Student: The target is small ribosomal subunit protein uS5c, from Viridiplantae. What are the two sequences?

Tutor: Here they are.
Target sequence: MQESVVQVSRVTKITKGGSQMSFRATVVVGDGKGLVGVGCQKAKEVQIAVTKAASDARKSAKRAPITKGDTFPHRVTVKGKGGAVVMLRPASPGTGVIAGGACRTVLELAGYKNCFAKQLGSSNPLNNARAVVAGLNEMRTFKEVAKMRDMTLEELFSA
Starting binder, 90 residues: PSEAERKRKENVKKIVELIENGGEGVDEDEDVDEDASPEERLMNRLLVLLANAMRNGESKEEAIEFMKKAYKASDRVPKVIKEVIKILEQ

Predicted structure:
Amino acid sequence: MQESVVQVSRVTKITKGGSQMSFRATVVVGDGKGLVGVGCQKAKEVQIAVTKAASDARKSAKRAPITKGDTFPHRVTVKGKGGAVVMLRPASPGTGVIAGGACRTVLELAGYKNCFAKQLGSSNPLNNARAVVAGLNEMRTFKEVAKMRDMTLEELFSA
Amino acid sequence: PSEAERKRKENVKKIVELIENGGEGVDEDEDVDEDASPEERLMNRLLVLLANAMRNGESKEEAIEFMKKAYKASDRVPKVIKEVIKILEQ
């Protein structure tokens, strides 16, 4: 899988023995074929935080739907943690990935070639990246489960 | 040239551009930590670019040497460059 670091922040903890400094890293991983994950971890050194975050991202990676034309099946707007709101919209072939920040990284590593994404709320990279992944997973989650069990959505949720 | 080597060169170019413009554009269409000062945001962005460079083959020592050269070569943002070097050396 490919990986990309999208955030590093210094975290200072005040202790009785003085300040302790650590780093938080947010990493996105993806295979370019729909599998994408986001991880966030802390460590005393930047490279260790990145390695741990990459491992965390791989553990959480899930396959998202990619249609013909390397885009989404439909649009979605998802509300994530911390006030993050992300709108994901399909685009025609040749458009490219029109997105900023962590959202762009998630979509590129997932393998989308033609899409729009807009951050409408928070500017927090972790929350925005996780919101994108949640939106991608919403595109198929209940319909796939109901279809696999040959049930309506109403029947699935009444069990 | 490998894909990793191409990405490493691209990241180095981004680092140079960021230092030479003094951090202008850090807060454009990028995600930002709203609680961080402009200097902290620039530092965090440099750390992101250096971390990606190291994941693509740059050694920690090479990253430190690059940043030391940048400190000597530019009068833009010297305090931030020095802090990044300190973090890499710990």
The structures and outcomes we discuss are all computed: each verdict reflects a predicted interface, not a measured affinity.

Student: Take E58M first. Glu58 sits in a binder loop and has no steady contact with the target. Is the predicted effect of the change on affinity positive, negative or null?

Tutor: Positive, as a prediction, so E58M joins the current lead. Yet Met58 has no steady target contact either, so the contacts don't explain the gain. The change swaps a charged side chain for a greasy one, and any benefit probably comes indirectly, through the binder itself.

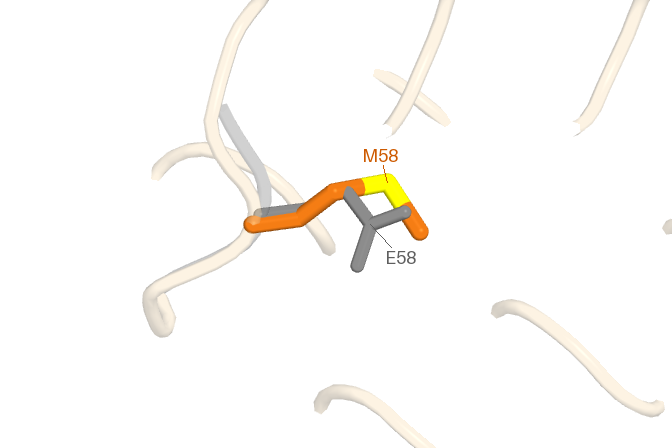
E58M in close-up, with the old side chain in gray and the new one in orange; target residues would be blue, but none is close enough to be drawn. These views use one predicted model apiece and draw its polar contacts as dashes; the description keeps to bonds found in a majority of the models.

Student: Next is A4E, on the first helix. Ala4 touches nothing on the target. Would you tag this variant better, worse or a tie?

Tutor: A tie, by prediction, so the current lead stays as it is. Glu4 finds no target contact. The likely reason is simple: the position lies away from the interface, so a new negative charge there has nothing on the target to meet.

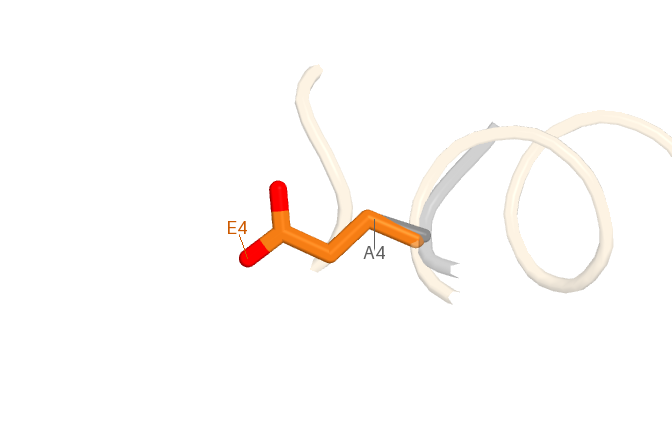
A4E in close-up; no target residue is close enough to be drawn.

Student: I87T is on the last helix, where the binder's Ile87 packs against the target's Phe23. Does the change reduce how well the binder is predicted to hold on?

Tutor: Yes, the predicted hold is reduced, and the current lead keeps Ile87. Thr87 still rests on Phe23, but the neighbouring binder residue Glu83 no longer packs on the target's Arg10. Threonine is smaller and more polar than isoleucine, so it probably offers the aromatic ring a poorer greasy surface.

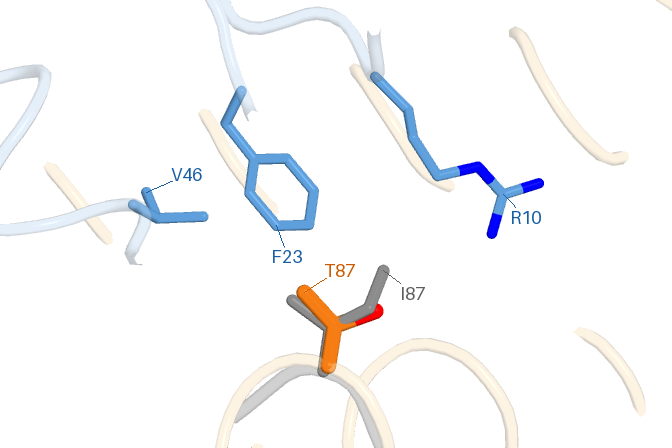
I87T in close-up, with target residues Arg10, Phe23 and Val46.

Student: Now V32E. Val32 is in the long loop before helix 2, and its backbone hydrogen-bonds to the target's Ser123. What affinity change is expected?

Tutor: None to speak of in the prediction, so the current lead is unchanged. Glu32 shows no steady target contact, and even the backbone hydrogen bond is gone. That bond seems to contribute little by itself, and the valine side chain wasn't making a listed contact to begin with.

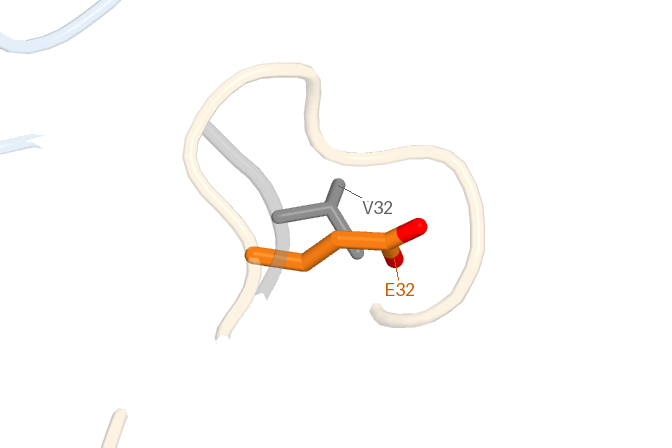
V32E in close-up; no target residue is close enough to be drawn.

Student: M54Q is on helix 2. There, the binder's Met54 packs on the target's Gln47. Positive, negative or null?

Tutor: Null, as predicted, and Met54 stays in the current lead. Gln54 packs on Gln47 too, although Val48 of the binder loses its packing on the target's Val6. Glutamine is about as long as methionine and can lie against a polar partner, which probably explains why the swap is tolerated.

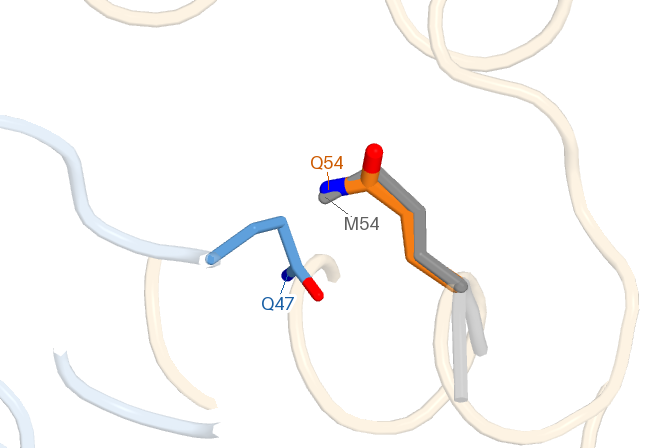
M54Q in close-up, with target residue Gln47.

Student: E34L returns to the loop. Glu34 only grazes the target's Ser123. Better, worse or a tie?

Tutor: A tie in the prediction, with nothing carried forward. Leu34 has no steady target contact. Since the glutamate had so little to lose, and the leucine finds no greasy partner, a flat result is reasonable.

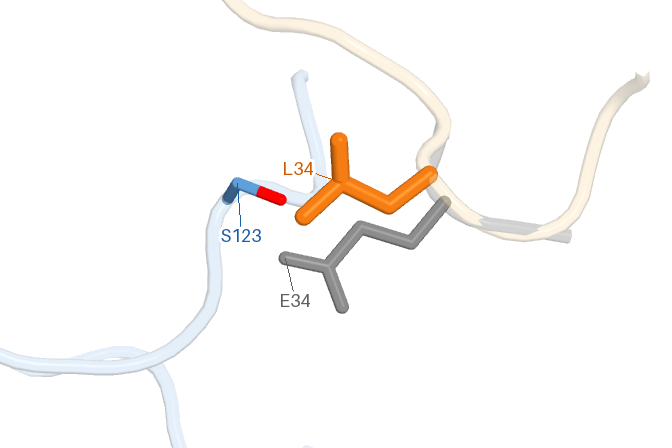
E34L in close-up, with target residue Ser123.

Student: The next variant is D29E/E34F, two changes in that same loop. Asp29 brushes the target's Gly100 and Gly101, and Glu34 grazes Ser123 as before. Does the pair reduce the predicted hold?

Tutor: No, the hold is predicted to be unaffected, and the current lead stands. Neither Glu29 nor Phe34 makes a steady target contact. D29E keeps the negative charge, and the aromatic ring at 34 apparently has no surface to settle on. Both starting contacts were faint, so losing them probably costs little.

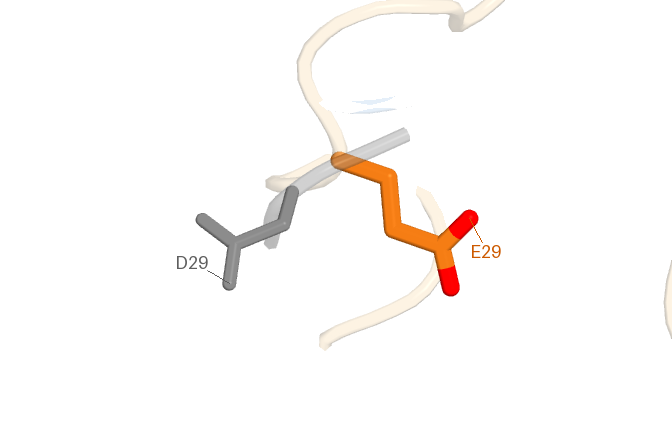
D29E, from the D29E/E34F variant, in close-up; no target residue is close enough to be drawn.

Student: Then comes E30R/E34D/N52K. Glu30, in the loop, has no steady contact, and Glu34 grazes Ser123. Asn52, on helix 2, packs on the target's Val5 and its side chain hydrogen-bonds to that residue's backbone. What change in affinity is expected?

Tutor: A large decrease is predicted, so none of the three is kept. Arg30 touches nothing steadily and Asp34 still grazes Ser123. Lys52 packs on Val5 but has lost the hydrogen bond, while the binder's Val48 and Ala51 lose packing on Val6 and Val5. A long, charged lysine probably suits this largely greasy spot badly, but the three changes came together, so the blame can't be assigned with certainty.

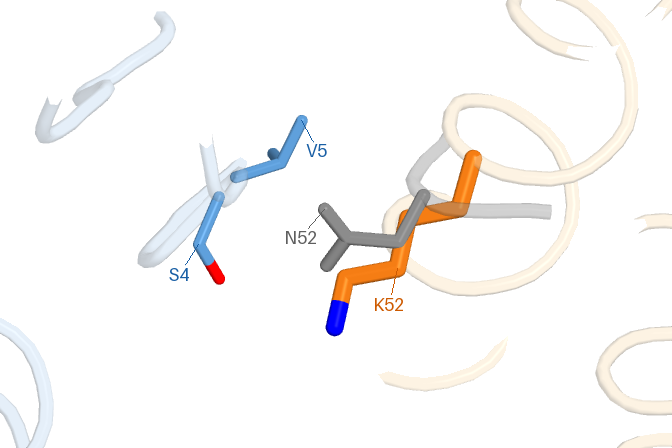
N52K, from the E30R/E34D/N52K variant, in close-up, with target residues Ser4 and Val5.

Student: D29Y/N44V/L47Y puts one change in the loop and two on helix 2. Asp29 brushes Gly100 and Gly101, while Asn44 and Leu47 both pack on the target's Val8. Positive, negative or null?

Tutor: Strongly negative, by prediction, and the current lead is untouched. The model gives no trustworthy placement for this variant, so there are no new contacts to read. One possibility is that tyrosine is too bulky where Leu47 fits against Val8, but nothing here separates the three changes.

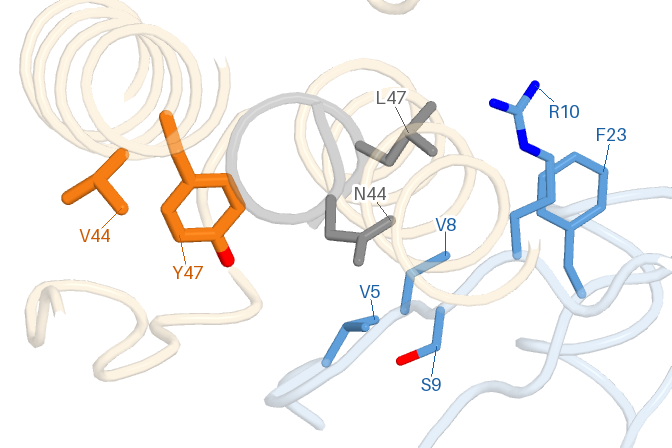
N44V and L47Y, from the D29Y/N44V/L47Y variant, laid onto the earlier design's pose, with target residues Val5, Val8, Ser9, Arg10 and Phe23.

Student: P1E/V32E/F66L is more scattered. Pro1, at the start of the chain, and Phe66, on helix 3, have no steady target contact. Val32 makes its backbone hydrogen bond to Ser123. Better, worse or a tie?

Tutor: A predicted tie, so the current lead remains. Glu1 and Leu66 touch nothing on the target, and Glu32 merely grazes Ser123. The binder's Asp31 also loses its packing on the target's Pro125. V32E was level by itself too, which fits a loop position where the side chain matters little.

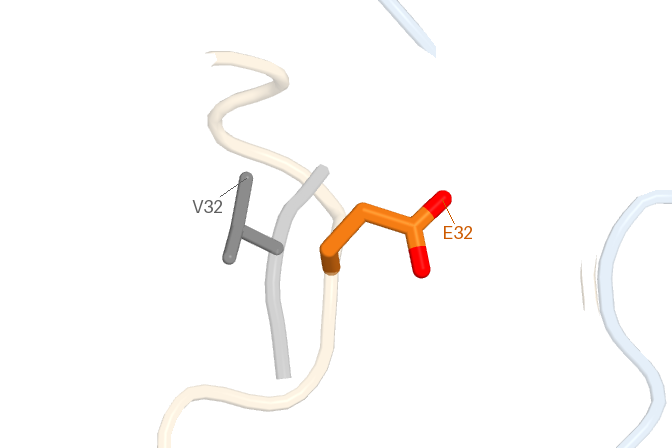
V32E, from the P1E/V32E/F66L variant, in close-up; no target residue is close enough to be drawn.

Student: With V12L/M43I/A73R, Val12 on helix 1 and Ala73 on helix 3 have no steady target contact. Met43, on helix 2, packs on the target's Arg10. Does this trio reduce the predicted hold?

Tutor: No, the hold is predicted to become firmer, and all three changes enter the current lead. Leu12 and Arg73 still make no steady target contact, and Ile43 touches Arg10 less than methionine did. The visible gain is nearby: the binder's Leu47 now packs on the target's Phe23, a greasy side chain against an aromatic ring. That may help, but which change deserves credit is unknown.

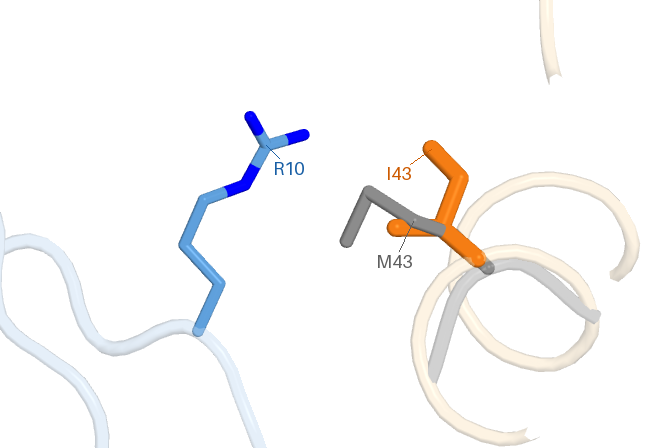
M43I, from the V12L/M43I/A73R variant, in close-up, with target residue Arg10.

Student: On that new lead, V48T/N52G changes two helix 2 positions. Val48 packs on the target's Val5, Gln7 and Val8. Asn52 packs on Val5 and hydrogen-bonds to its backbone. What is the expected change?

Tutor: An increase, according to the prediction, so both changes are carried forward. Thr48 packs on Gln7, and its side chain hydrogen-bonds to the backbone of Val8, which valine could not do. Gly52 hardly meets Val5, so a hydrogen bond is lost there. Asp31 gains packing on Ser123, while Asn44 and Ala51 lose theirs on Val8 and Val5. The new polar contact at 48 plausibly outweighs the losses, though the pair isn't separated.

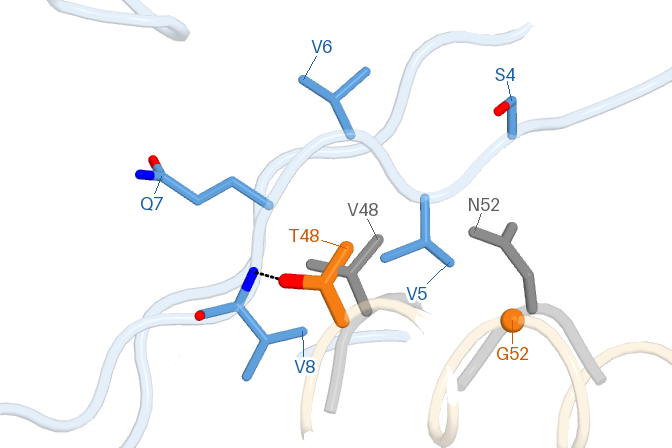
V48T/N52G in close-up, with target residues Ser4, Val5, Val6, Gln7 and Val8.

Student: K60N/E83R comes next. Lys60, on helix 3, grazes the target's Gln47. Glu83, on the last helix, packs on Arg10 and forms a salt bridge with it. Positive, negative or null?

Tutor: Negative, as predicted, so Lys60 and Glu83 stay in the current lead. Asn60 has no steady contact, and Arg83 now sets a positive charge near the positive Arg10. Asp31 also loses its packing on Ser123. Trading attraction for repulsion at 83 is the likeliest cause, since Lys60 had little contact to lose, but the two changes were made together.

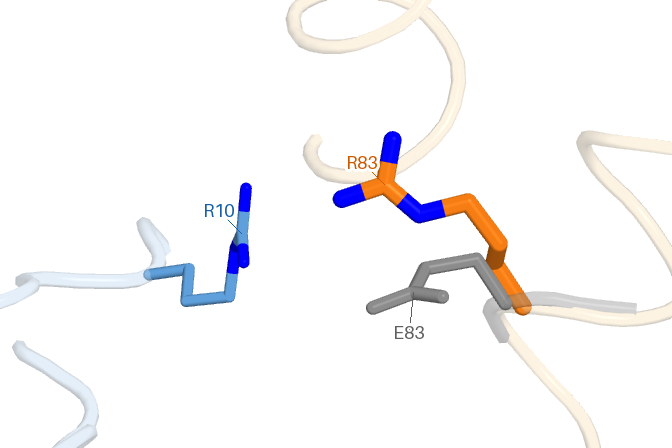
E83R, from the K60N/E83R variant, in close-up, with target residue Arg10.

Student: D31N/A51P pairs the loop with helix 2. Asp31 hydrogen-bonds to the target's Gln119 and packs on Ser123 and Pro125. Ala51 lightly touches Val5, Val8, Val46 and Val50. Better, worse or a tie?

Tutor: Much worse, by prediction, and neither change is kept. Asn31 keeps only its packing on Pro125, Pro51 packs on Val46, and the whole binding pose shifts. Proline tends to disrupt a helix, so it is a natural suspect, but this variant alone can't clear D31N.

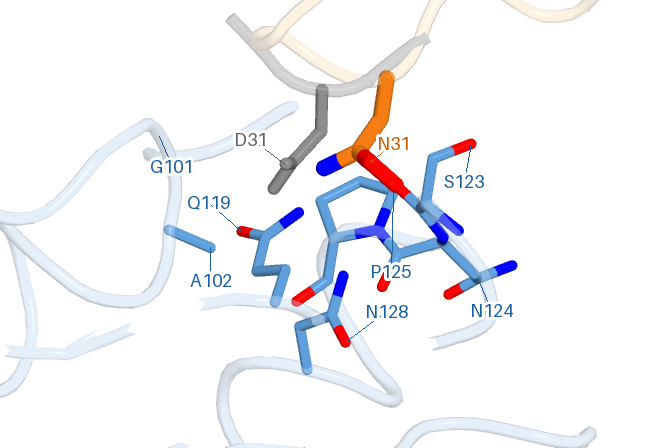
D31N, from the D31N/A51P variant, in close-up, with target residues Gly101, Ala102, Gln119, Ser123, Asn124, Pro125 and Asn128.

Student: A51M/D75K revisits position 51, where Ala51 makes those light contacts with four target valines. Asp75 is in a loop with no steady target contact. Does the variant reduce the predicted hold?

Tutor: No, the predicted hold is unaffected, and the current lead stays put. Met51 packs on Val5, Val8, Val46, Gln47 and Val50, far more than alanine did, while Lys75 touches nothing. Asp31, however, loses its packing on Ser123. The extra greasy contact may be offset elsewhere; more contact doesn't guarantee a better prediction.

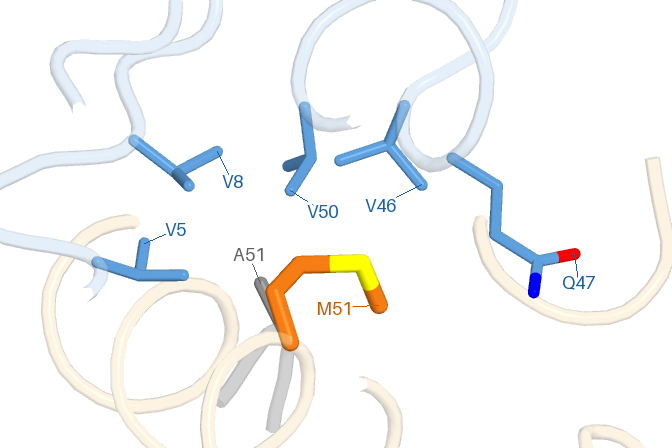
A51M, from the A51M/D75K variant, in close-up, with target residues Val5, Val8, Val46, Gln47 and Val50.

Student: A4E/A51M/P78R keeps methionine at 51 but changes its companions. Ala4 and Pro78, on helices 1 and 4, have no steady target contact, and Ala51 has its light valine contacts. What change is expected?

Tutor: None to speak of, as predicted, so nothing is carried forward. Met51 makes the same broad contacts, Asp31 again loses Ser123, and Glu4 and Arg78 reach nothing on the target. Position 51 seems to have room for a long, greasy side chain without rewarding it.

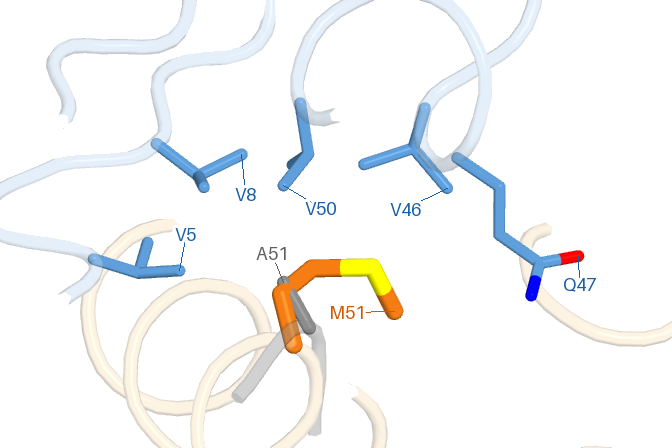
A51M, from the A4E/A51M/P78R variant, in close-up, with target residues Val5, Val8, Val46, Gln47 and Val50.

Student: And D31G/G52N? Asp31 has its hydrogen bond to Gln119 and its packing on Ser123 and Pro125, while Gly52 hardly meets Val5. Positive, negative or null?

Tutor: Null, in the prediction, so the current lead keeps Asp31 and Gly52. Gly31 makes a backbone hydrogen bond to Gln7. Asn52 regains its packing on Val5 and its hydrogen bond to that backbone. The binder's Glu30 now packs on Gly101 and hydrogen-bonds to its backbone and to Gln119. These new polar contacts probably make up for losing the aspartate side chain.

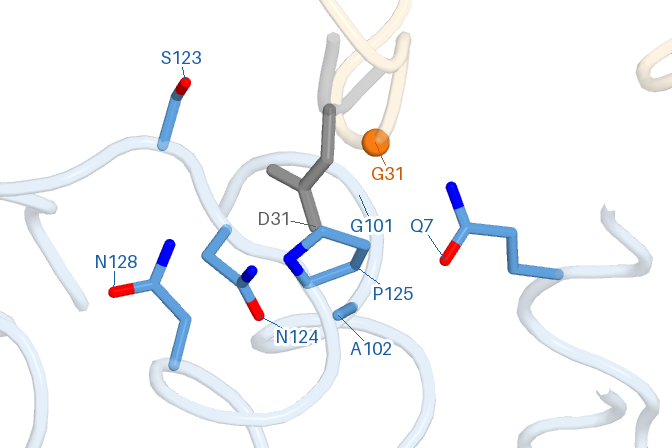
D31G, from the D31G/G52N variant, in close-up, with target residues Gln7, Gly101, Ala102, Ser123, Asn124, Pro125 and Asn128.

Student: So which design is the overall best?

Tutor: The one carrying E58M, V12L/M43I/A73R and V48T/N52G, predicted to be far better than the start.
Final binder: PSEAERKRKENLKKIVELIENGGEGVDEDEDVDEDASPEERLINRLLTLLAGAMRNGMSKEEAIEFMKKAYKRSDRVPKVIKEVIKILEQ

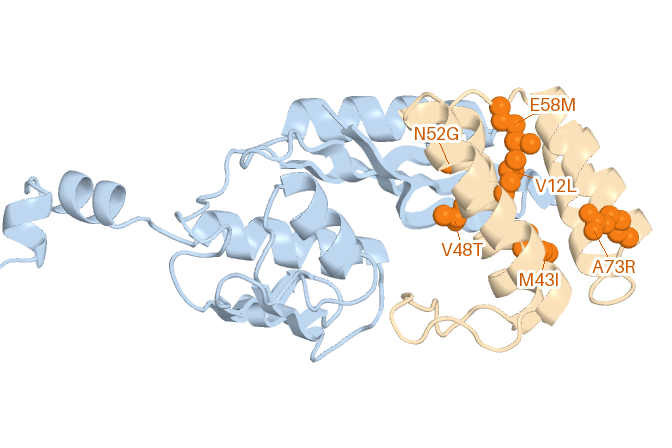
The whole final complex, with the target in pale blue, the binder in pale orange, and the side chains that differ from the start as orange spheres.

Student: What does this target want from a binder, then?

Tutor: The predictions favor a helix 2 that lies along the target's strand residues Val5 to Arg10, with a last helix beside it. At 87, keep a greasy side chain against Phe23; threonine alone is predicted to weaken the hold. At 83, keep an acid facing Arg10, and avoid a positive charge, with the caution that E83R was tried alongside K60N.

Student: And along helix 2?

Tutor: Leucine at 47 packs on Val8 and Phe23, and threonine at 48 can pair with strand backbone, though its benefit was seen only with N52G. Position 52 accepts glycine or asparagine in the predictions, while lysine appeared in a much poorer trio. Position 51 takes alanine or methionine; proline is best avoided, though it was tried only with D31N. Either methionine or glutamine serves at 54. Arg55, never varied, forms a salt bridge with the target's Glu3, a sensible one to keep.

Student: What about the loop?

Tutor: It is more forgiving. Asp31 makes useful polar contacts, yet glycine is predicted to do as well when Asn52 accompanies it. Positions 32 and 34 tolerate several side chains. Finally, E58M shows that a change can improve the prediction without touching the target, so contacts alone don't tell the whole story.